# An antibody Fv against 3-hydroxyacyl-ACP dehydratase

The target is a 3-hydroxyacyl-ACP dehydratase from Actinomycetes, possibly a single domain of it. The site is a largely nonpolar surface of loops, helix and strand.

Target: MTGASPLAGAVEVLPGDGEFATAARFTVDAAETVLPGHYPGFPIFPGVCLVECTHQGALATAPDGAKGTALAAVESTRFTGPVFPGDRVDIAMAWQRTPDGDWQCRARLSTARGPAASVRLRYARRPAGEAAA

Starting Fv: VH: DVQLQESGPSLVKPSQTLSLTCSVTGDSVTSGIRSWIRKFPGNRLEYMGYVLRSGLAFYNPSLKSRISITRDTSKNQYYLDLNSVTTEDTATYYCANLYGAYWGQGTLVTVSA VL: DIVLTQSPATLSVTPGNSVSLSCRASQSVFIYLHWYQQKSHESPRLLIKYASARASGIPSRFRGRGRGTRFRLSINSVETEDFGMYFCQQNLDLLMTFGGGTKLEIK

Folding the sequences together gives this model.
């Protein structure tokens, strides 16, 4: 079973720097074949897979005030380096309450080859009466 | 041997919701990234959105207030709902697995009074 | 949005001759640029992935090159079955986009 991640691999919580500066690691399965079109020796799709990795890291490390919220938006992405099957992706997250009472998670992703992505996610509680997916 | 097949109406009136189904065979609907793409008259292709294996959906910002993509694992299907259509939404709609070789045959949807 | 600009819009060729199609990205997409063929009344068919790797079953007369912002698809010795539309597509960004297409037609 490949769990909730779009990539085969595992999320590990790492020590952070306080409640609002959290860290996680996603290790991409060396035999990653779950995405159609993957080709050995080529990097994974950063926009789809790295956002999902970030979301899983965010869920695993969320501050108490952000627990129970759902992903409401991907506010920005910047992909600056490749990620390959077998890579360890370190995710450093900074959490901030928004004026609206939502949460923002700013994440920086890196591998042994250097920076890979920056992702900003918005988390909010679901409106009353909205059906779950 | 994955196959994708679109189904749904070929004619929709303006202001209504366009609802399409993609039936997946040969694979679980949750085992891949499932997308909807449309081709306008004049051959312009547009990604409408996609749903990740986890169920997280991403939508083209130009459609975000009008689009929903959902899945039903028990039927092995995924769906497109596009609200408040206009004649500019007339297009051939494809379900697709865009990392690789799997596209449905496409279904022409005409939006007209 | 990452904009992909394909040129020329239409390319007329006699079968047996070779052609080159261009795709330019508004910002670097590294190697996350893919090529599709679409013939009349058919669904798109993946030709080239990651700028240069042929998809399964694609003849060697199709060759892709490029990195960053400039990409080319070459077709050596065009065959009659090759006529149709060709699209580039990027998947670097969360919003995936297509180029406007090049129509390859018989001269």
């Amino acid at each position: 079973m490949t769990g909730a991640s779009p990539l085969a691999g595992a999320v590990e919580v790492l020590p952070g720097d306080g409640e609002f500066a959290t860290a996680a690691r996603f290790t991409v399965d060396a035999a990653e074949t779950v995405l159609p079109g993957h080709y050995p020796g080529f990097p994974i799709f950063p926009g789809v897979c790295l956002v999902e990795c970030t979301h899983q890291g965010a869920l695993a490390t969320a501050p108490d005030g952000a627990k129970g919220t759902a992903l409401a938006a991907v506010e920005s992405t910047r992909f600056t380096g490749p990620v390959f099957p077998g890579d360890r992706v370190d995710i450093a997250m900074a959490w901030q309450r928004t004026p609206d009472g939502d949460w923002q998670c700013r994440a920086r992703l890196s591998t042994a080859r250097g920076p890979a992505a920056s992702v900003r996610l918005r988390y909010a509680r679901r409106p009353a009466g909205e059906a779950a997916a | 041997d994955v196959q994708l097949q679109e189904s749904g109406p070929s004619l929709v009136k303006p202001s209504q919701t366009l609802s399409l189904t993609c039936s997946v065979t040969g694979d679980s609907v949750t085992s891949g990234i499932r997308s909807w793409i449309r081709k306008f008259p004049g051959n312009r292709l547009e990604y409408m959105g996609y749903v990740l294996r986890s169920g997280l959906a991403f939508y083209n910002p130009s459609l975000k207030s009008r689009i929903s993509i959902t899945r039903d694992t028990s039927k092995n299907q995924y769906y497109l709902d596009l609200n408040s259509v206009t004649t500019e939404d007339t297009a051939t709609y494809y379900c697709a697995n865009l990392y690789g070789a799997y596209w449905g045959q496409g279904t022409l949807v005409t939006v007209s009074a | 949005d990452i904009v992909l600009t394909q040129s020329p819009a239409t390319l007329s060729v006699t079968p047996g001759n070779s052609v080159s199609l261009s795709c330019r990205a508004s910002q670097s997409v590294f190697i996350y640029l893919h090529w599709y063929q679409q013939k009349s009344h058919e669904s798109p068919r993946l030709l080239i992935k990651y700028a240069s790797a042929r998809a399964s079953g694609i003849p060697s007369r199709f060759r892709g090159r490029g990195r960053g912002t400039r990409f080319r698809l070459s077709i050596n010795s065009v065959e009659t079955e090759d006529f149709g539309m060709y699209f580039c597509q990027q998947n670097l960004d969360l919003l995936m986009t297509f180029g406007g297409g090049t129509k390859l037609e018989i001269k």

Residues marked VH or VL belong to the binder, and all others to the target. Numbering is sequential along each chain. Every structure and outcome here is computed, not measured.

Initially, VH Tyr50, VH Leu52 and VL Leu94 gather around Val48, while VL Ile31, VL Tyr32 and VL Tyr50 cover the loop from Tyr39 to Pro46. Each mutant is compared with the reference, the best design so far, which changes only where stated.

## VH leucine 52 to lysine, VL aspartate 93 to glycine

This pair is predicted to bind worse than the reference. VH Leu52 lies against Val48 and Glu52, whereas VL Asp93 only grazes Thr77 and Phe79. A charge beside Val48 may be costly, but the mutant has no reliable pose to show it.

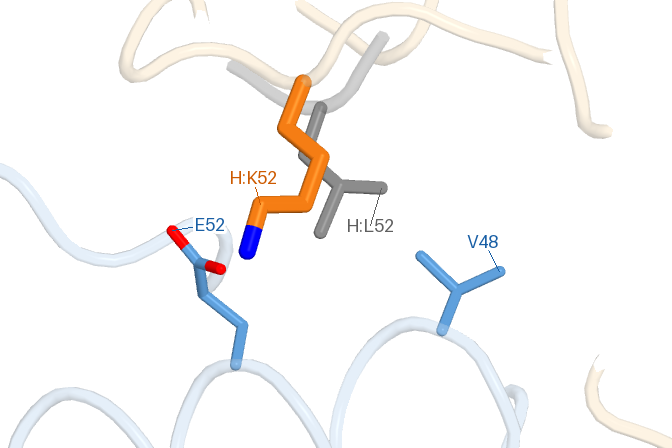
VH leucine 52 to lysine, overlaid on the reference pose by Val48 and Glu52, with the old side chain gray, the new orange and target residues blue. These views use one predicted model apiece and draw its polar contacts as dashes; the text follows the consensus of the predictions, so the two can differ.

## VH tyrosine 99 to aspartate, VL tyrosine 32 to leucine

Predicted binding improves, and this mutant becomes the reference. VH residue 99 trades Leu35 for Tyr39. VL Leu32 keeps the tyrosine's contact with Pro46 and meets Ile44 in place of Pro43 and Phe45. Leucine plausibly suits these nonpolar neighbors, though either replacement could be responsible.

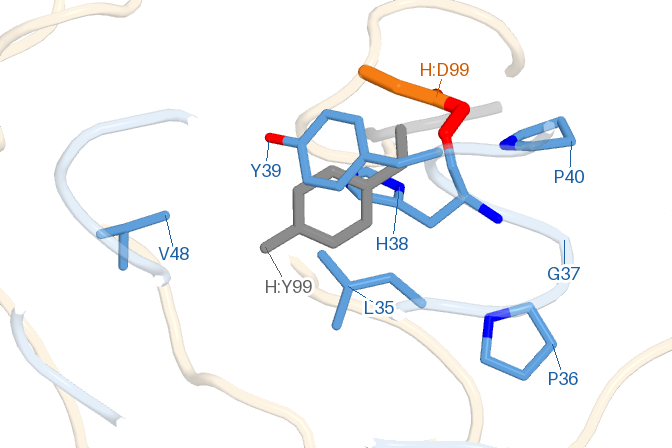
VH tyrosine 99 to aspartate, with Leu35, Tyr39 and Val48.

## VH arginine 53 to proline, VH alanine 57 to threonine, VL leucine 92 to histidine

With these replacements, computed affinity falls sharply. In the reference, VH Arg53 rests on Pro36, VH Ala57 brushes Glu130, and VL Leu92 contacts Phe79 and makes a backbone hydrogen bond with Gly47. Proline may distort CDR-H2, but the mutant cannot be placed confidently.

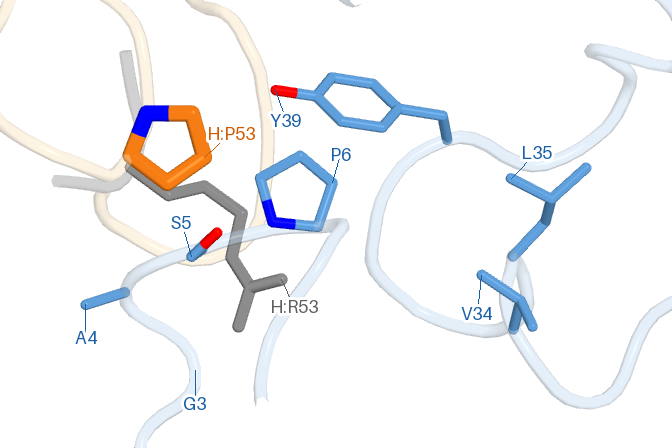
VH arginine 53 to proline, with Pro6, Val34 and Leu35.

## VL leucine 32 to methionine, VL asparagine 91 to lysine, VL leucine 92 to alanine

The complex is likely far looser, and its geometry is unresolved. The original residues line Ile44, Pro46, Gly47 and Phe79. Lysine brings charge to this nonpolar patch and alanine covers less of it, so either might hurt.

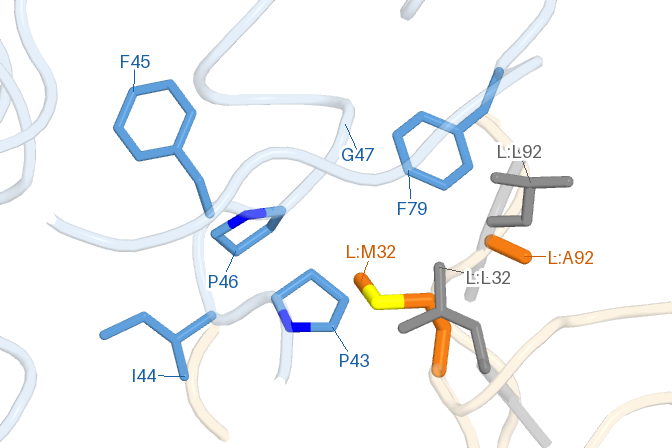
VL leucine 32 to methionine and VL leucine 92 to alanine, with Ile44, Pro46 and Phe79.

## VH leucine 56 to phenylalanine, VL alanine 53 to isoleucine, VL methionine 96 to phenylalanine

This mutant is predicted to outperform the reference and replaces it. VH Phe56 extends the leucine's Leu71 contact along the strand to Ala73 and Val74, a plausible source of the gain. Before and after, VL residue 53 makes no lasting contact and VL residue 96 skims Val48. Elsewhere, VH Asp99 moves from Tyr39 to Pro36, and contacts with Phe42 and Thr80 lapse.

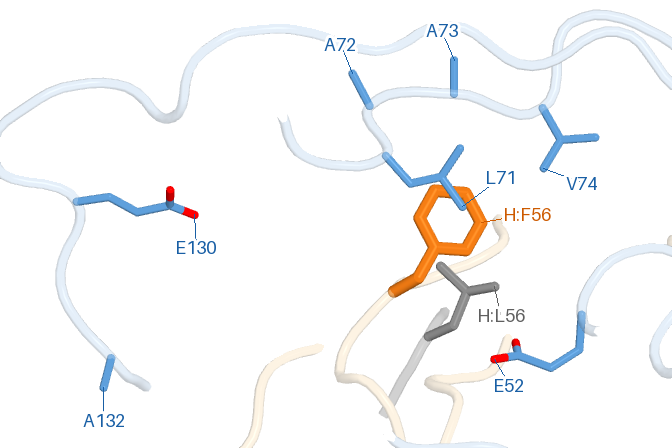
VH leucine 56 to phenylalanine, with Leu71, Ala73 and Val74.

## VL phenylalanine 30 to glutamine, VL isoleucine 31 to phenylalanine, VL tyrosine 50 to leucine

Modelled binding worsens greatly. VL Gln30 hydrogen-bonds to the Phe79 backbone but gives up the ring's packing on Ile44, Gly81 and Pro82. VL residue 31 loses Ile44, and VL residue 50 moves from His38 to Pro43 and Ile44. The binder shifts and loses its bond to Gly47. One new hydrogen bond apparently cannot repay these losses.

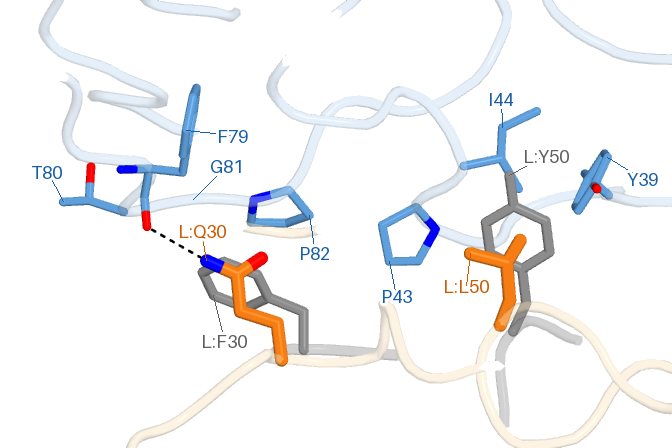
VL tyrosine 50 to leucine and VL phenylalanine 30 to glutamine, with Pro43, Ile44 and Phe79.

## VH tyrosine 50 to arginine, VH leucine 52 to asparagine, VH aspartate 99 to tyrosine

These replacements cut predicted affinity steeply and leave no dependable pose. In the reference, VH Tyr50 covers Val48, VH Leu52 grazes it, and VH Asp99 meets Pro36. The starting design accommodates VH Tyr99, so suspicion falls more on the polar groups beside Val48.

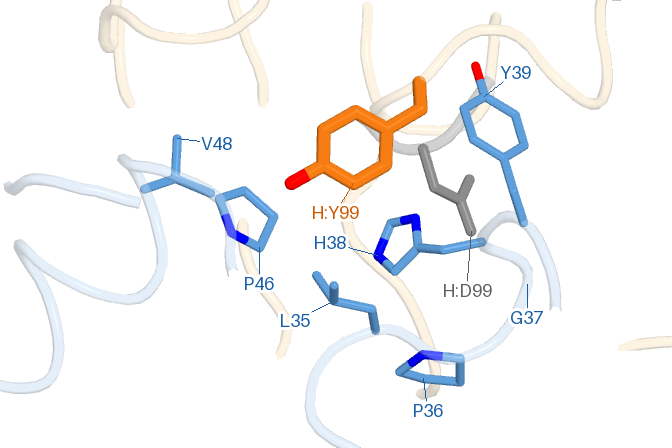
VH aspartate 99 to tyrosine, with Leu35, Pro36 and Val48.

## VH serine 54 to glutamine, VH leucine 98 to isoleucine, VL aspartate 93 to tyrosine

A much looser complex is expected. VH residue 54 leaves Ala4 for glancing contact with Glu52 and His55, while VH residue 98 still skims Val48. VL Tyr93 reaches Phe79 but forfeits the aspartate's hydrogen bond to Thr77, and VL Asn91 loses Pro46. These modest changes do not clearly explain so large a drop.

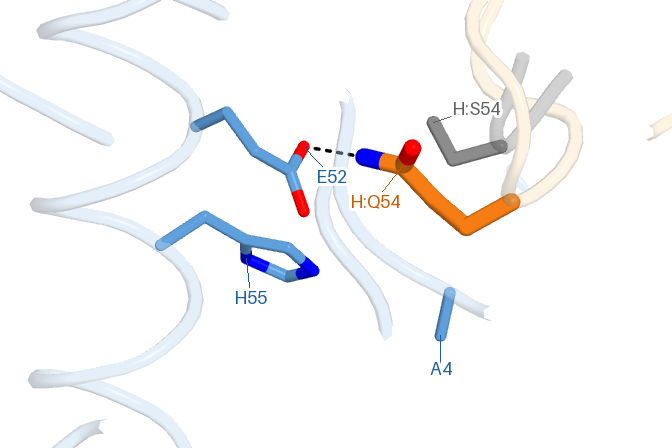
VH serine 54 to glutamine, with Ala4, Glu52 and His55.

## VH phenylalanine 56 to isoleucine, VH aspartate 99 to leucine, VL aspartate 93 to tryptophan

The prediction puts this mutant far below the reference, with no trustworthy pose. It removes the ring on Leu71, Ala73 and Val74, the aspartate at Pro36, and the carboxylate bonded to Thr77. Nonpolar replacements alone evidently do not ensure a fit.

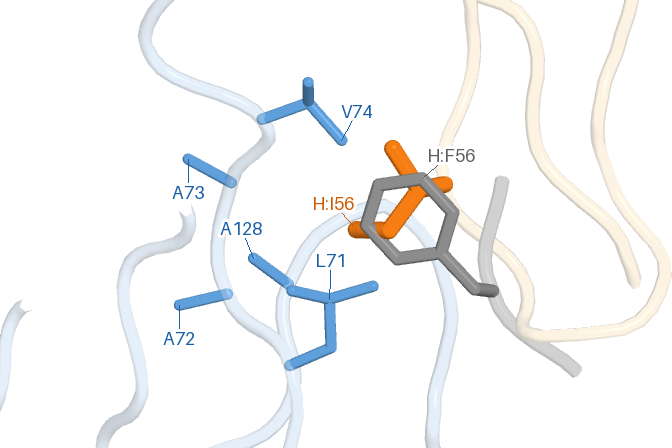
VH phenylalanine 56 to isoleucine, with Leu71, Ala73 and Val74.

## VH leucine 52 to methionine, VL tyrosine 50 to valine, VL leucine 92 to serine

Computed binding weakens greatly. VH Met52 adds only a light touch on Val51, and VL residue 50 exchanges His38 for Pro43. VL Ser92 loses the Gly47 bond and most contact with Phe79. The binder shifts, bringing VH Arg53 onto Leu7 and Glu52 but releasing Pro36, Thr77 and Gly81. The smaller VL side chains may support it poorly.

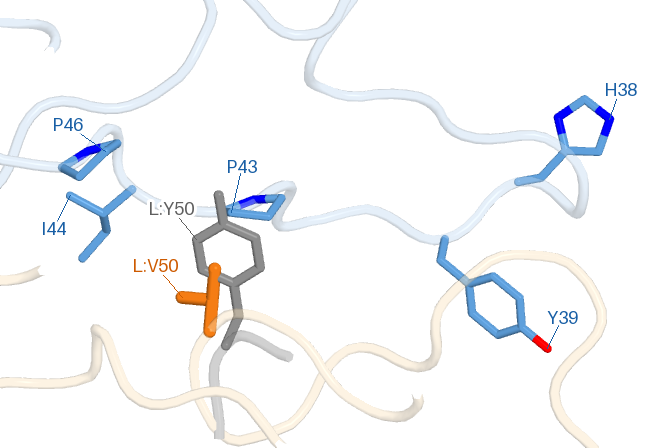
VL tyrosine 50 to valine, with His38, Pro43 and Ile44.

## VL asparagine 91 to alanine, VL aspartate 93 to serine, VL leucine 94 to phenylalanine

With these changes, expected affinity drops heavily and the pose becomes uncertain. In the reference, VL Asn91 meets Pro46, VL Asp93 bonds to Thr77, and VL Leu94 nestles among Val48, Val51, Val74 and Thr77. That hollow may be too tight for a ring.

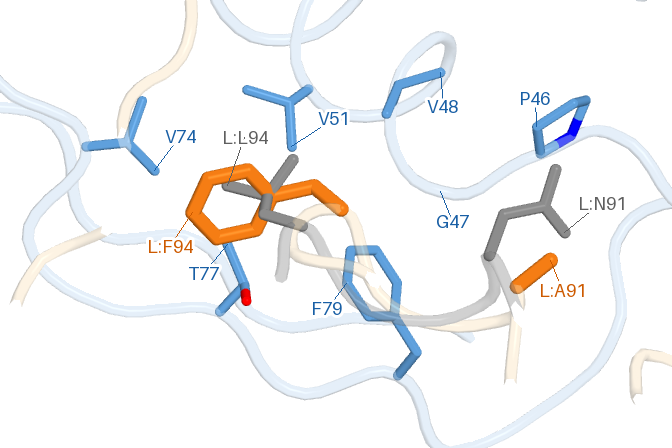
VL leucine 94 to phenylalanine and VL asparagine 91 to alanine, with Pro46, Val48 and Val74.

## VH aspartate 99 to phenylalanine, VL phenylalanine 30 to tryptophan, VL leucine 92 to phenylalanine

The complex is likely tighter, and this mutant becomes the reference. VH Phe99 leaves the aspartate's Pro36 contact for a nonpolar cluster of Leu35, Pro46, Val48 and Cys49. VL Trp30 keeps Ile44, Gly81 and Pro82 and adds Phe79 and Thr80. VL Phe92 only brushes Gly47 and Phe79.

The pose shifts, the hydrogen bonds to Gly47 and Thr77 disappear, and VL Tyr50 gains one to the Ile44 backbone. Broader aromatic packing probably outweighs the losses, though no replacement is tested alone.

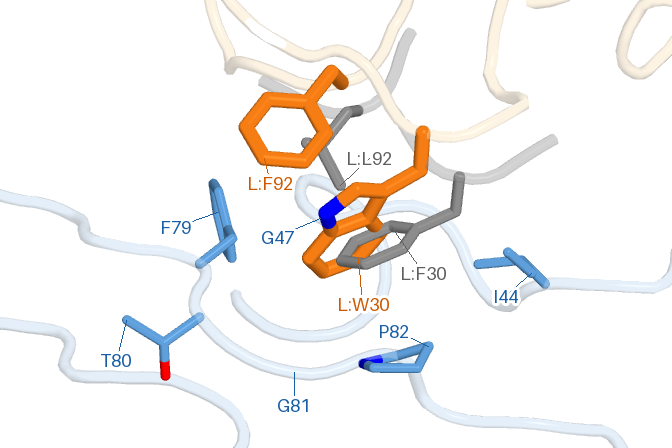
VL phenylalanine 30 to tryptophan and VL leucine 92 to phenylalanine, with Ile44, Phe79 and Pro82.

## VH tyrosine 50 to histidine, VH phenylalanine 99 to valine, VL lysine 49 to threonine

Predicted binding is weaker than the reference's. VH residue 50 loosens its hold on Val48, VH Val99 loses the cluster around Leu35, and VL Thr49 loses Tyr39. Each smaller side chain seems to fall short of its partner.

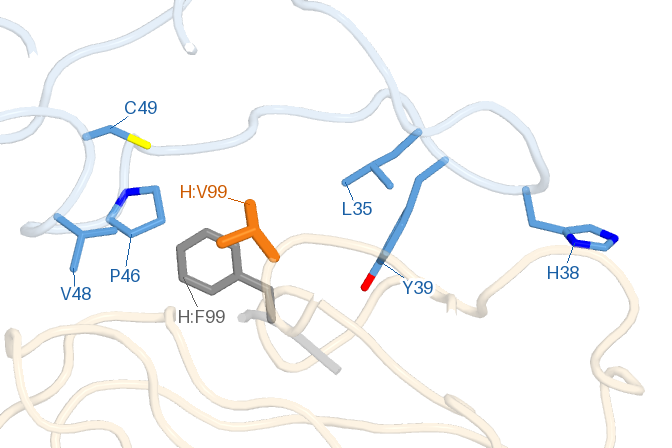
VH phenylalanine 99 to valine, with Leu35, Pro46, Val48 and Cys49.

## VH glycine 26 to tryptophan, VH asparagine 97 to serine, VL tryptophan 30 to threonine

Modelled binding worsens. Neither VH position holds a contact before or after. VL Thr30 merely grazes Ile44, abandoning the stretch from Phe79 to Pro82. Losing the broad indole is the likeliest cause, although indirect VH effects remain possible.

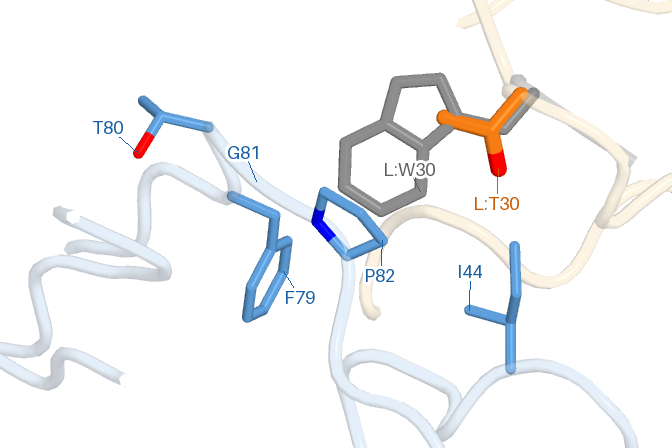
VL tryptophan 30 to threonine, with Ile44 and Phe79 to Pro82.

## VH arginine 53 to serine, VL tyrosine 50 to tryptophan, VL phenylalanine 96 to aspartate

These replacements greatly lower computed affinity, and no convincing pose emerges. VH Arg53 has only light contacts, but VL Tyr50 fits against Pro43 and bonds to Ile44, and VL Phe96 now rests on Val48. Tryptophan may spoil that fit, and aspartate is a poor partner for valine.

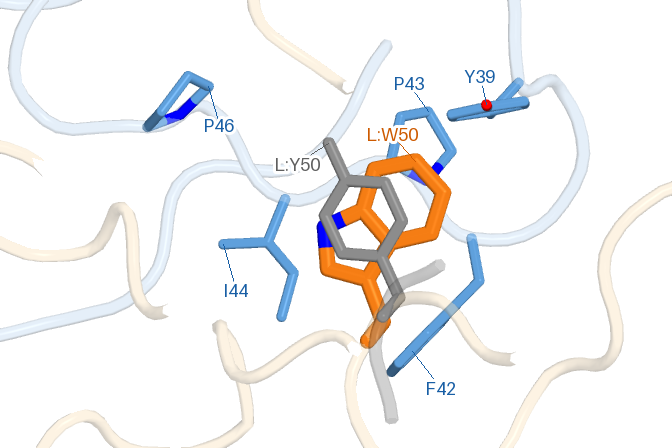
VL tyrosine 50 to tryptophan, with Tyr39, Pro43 and Ile44.

## VH arginine 53 to tyrosine, VH alanine 101 to glycine, VL phenylalanine 92 to glycine

The complex is likely much looser. VH Tyr53 lies more firmly on Ser5, Leu7 and Glu52 and adds Pro6, while VH Gly101 newly grazes Tyr39. VL Gly92 keeps only a touch on Phe79. VH Phe99 loses Leu35 and VL Trp30 loses Phe79 and Thr80, suggesting that peripheral gains cannot offset weaker packing by these rings.

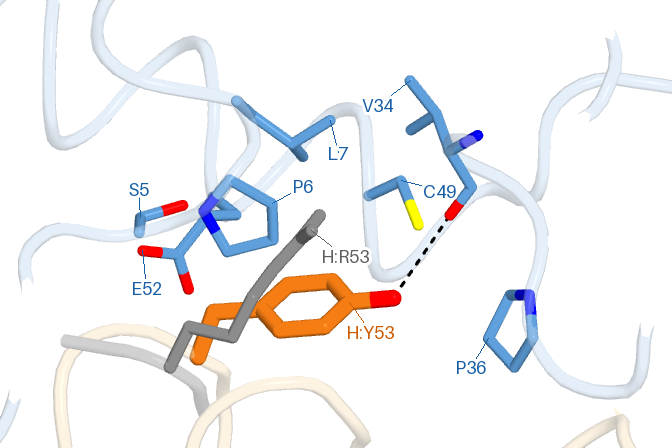
VH arginine 53 to tyrosine, with Ser5, Pro6, Leu7 and Glu52.

## VL lysine 49 to isoleucine, VL tyrosine 50 to glycine, VL phenylalanine 92 to glutamate

This mutant is predicted to bind far worse. VL Ile49 keeps Tyr39 and adds Phe42, but VL Gly50 surrenders Pro43 and the Ile44 hydrogen bond. VL Glu92 only skims Phe79, and VL Trp30 again loses Phe79 and Thr80. VL Phe92 may therefore help by bracing the tryptophan.

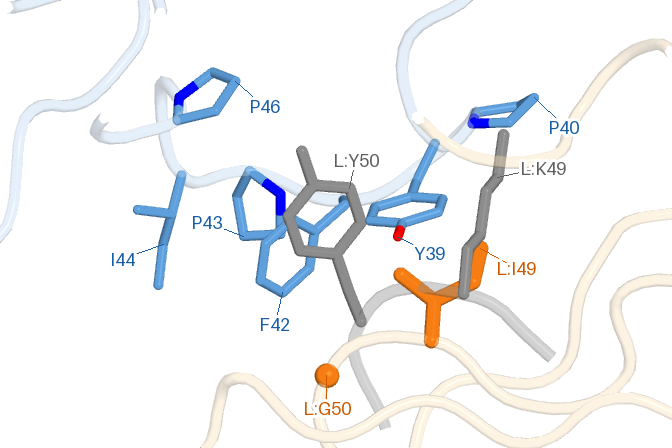
VL lysine 49 to isoleucine and VL tyrosine 50 to glycine, with Tyr39, Phe42 and Ile44.

## The final design and what the target wants

The best design carries VH Phe56 and Phe99 with VL Trp30, Leu32, Ile53, Phe92 and Phe96. It is predicted to bind far better than the starting Fv, with moderate confidence in the interface.

Final Fv: VH: DVQLQESGPSLVKPSQTLSLTCSVTGDSVTSGIRSWIRKFPGNRLEYMGYVLRSGFAFYNPSLKSRISITRDTSKNQYYLDLNSVTTEDTATYYCANLFGAYWGQGTLVTVSA VL: DIVLTQSPATLSVTPGNSVSLSCRASQSVWILLHWYQQKSHESPRLLIKYASIRASGIPSRFRGRGRGTRFRLSINSVETEDFGMYFCQQNFDLLFTFGGGTKLEIK

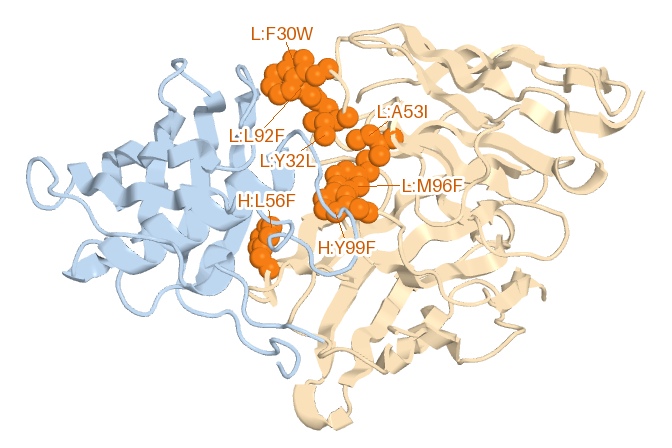
The final complex, with the target pale blue, the binder pale orange and side chains changed from the start as orange spheres.

The predictions favor broad aromatic side chains at three places: VH 99 against Leu35, Pro46, Val48 and Cys49, VL 30 across Ile44 and Phe79 to Pro82, and VH 56 along Leu71 to Val74. They favor a nonpolar collar around Val48, formed by VH Tyr50, VH Leu98, VL Leu94 and VL Phe96. Ile44 is best served by aliphatic residues at VL 31 and 32, with VL Tyr50 bonding to its backbone.

They disfavor charge beside Val48, small side chains in place of the contacting rings, and small or polar residues at VL 92. Extra bulk at VL 50 or 94 is also suspect. Because the replacements come in groups, each preference remains an inference.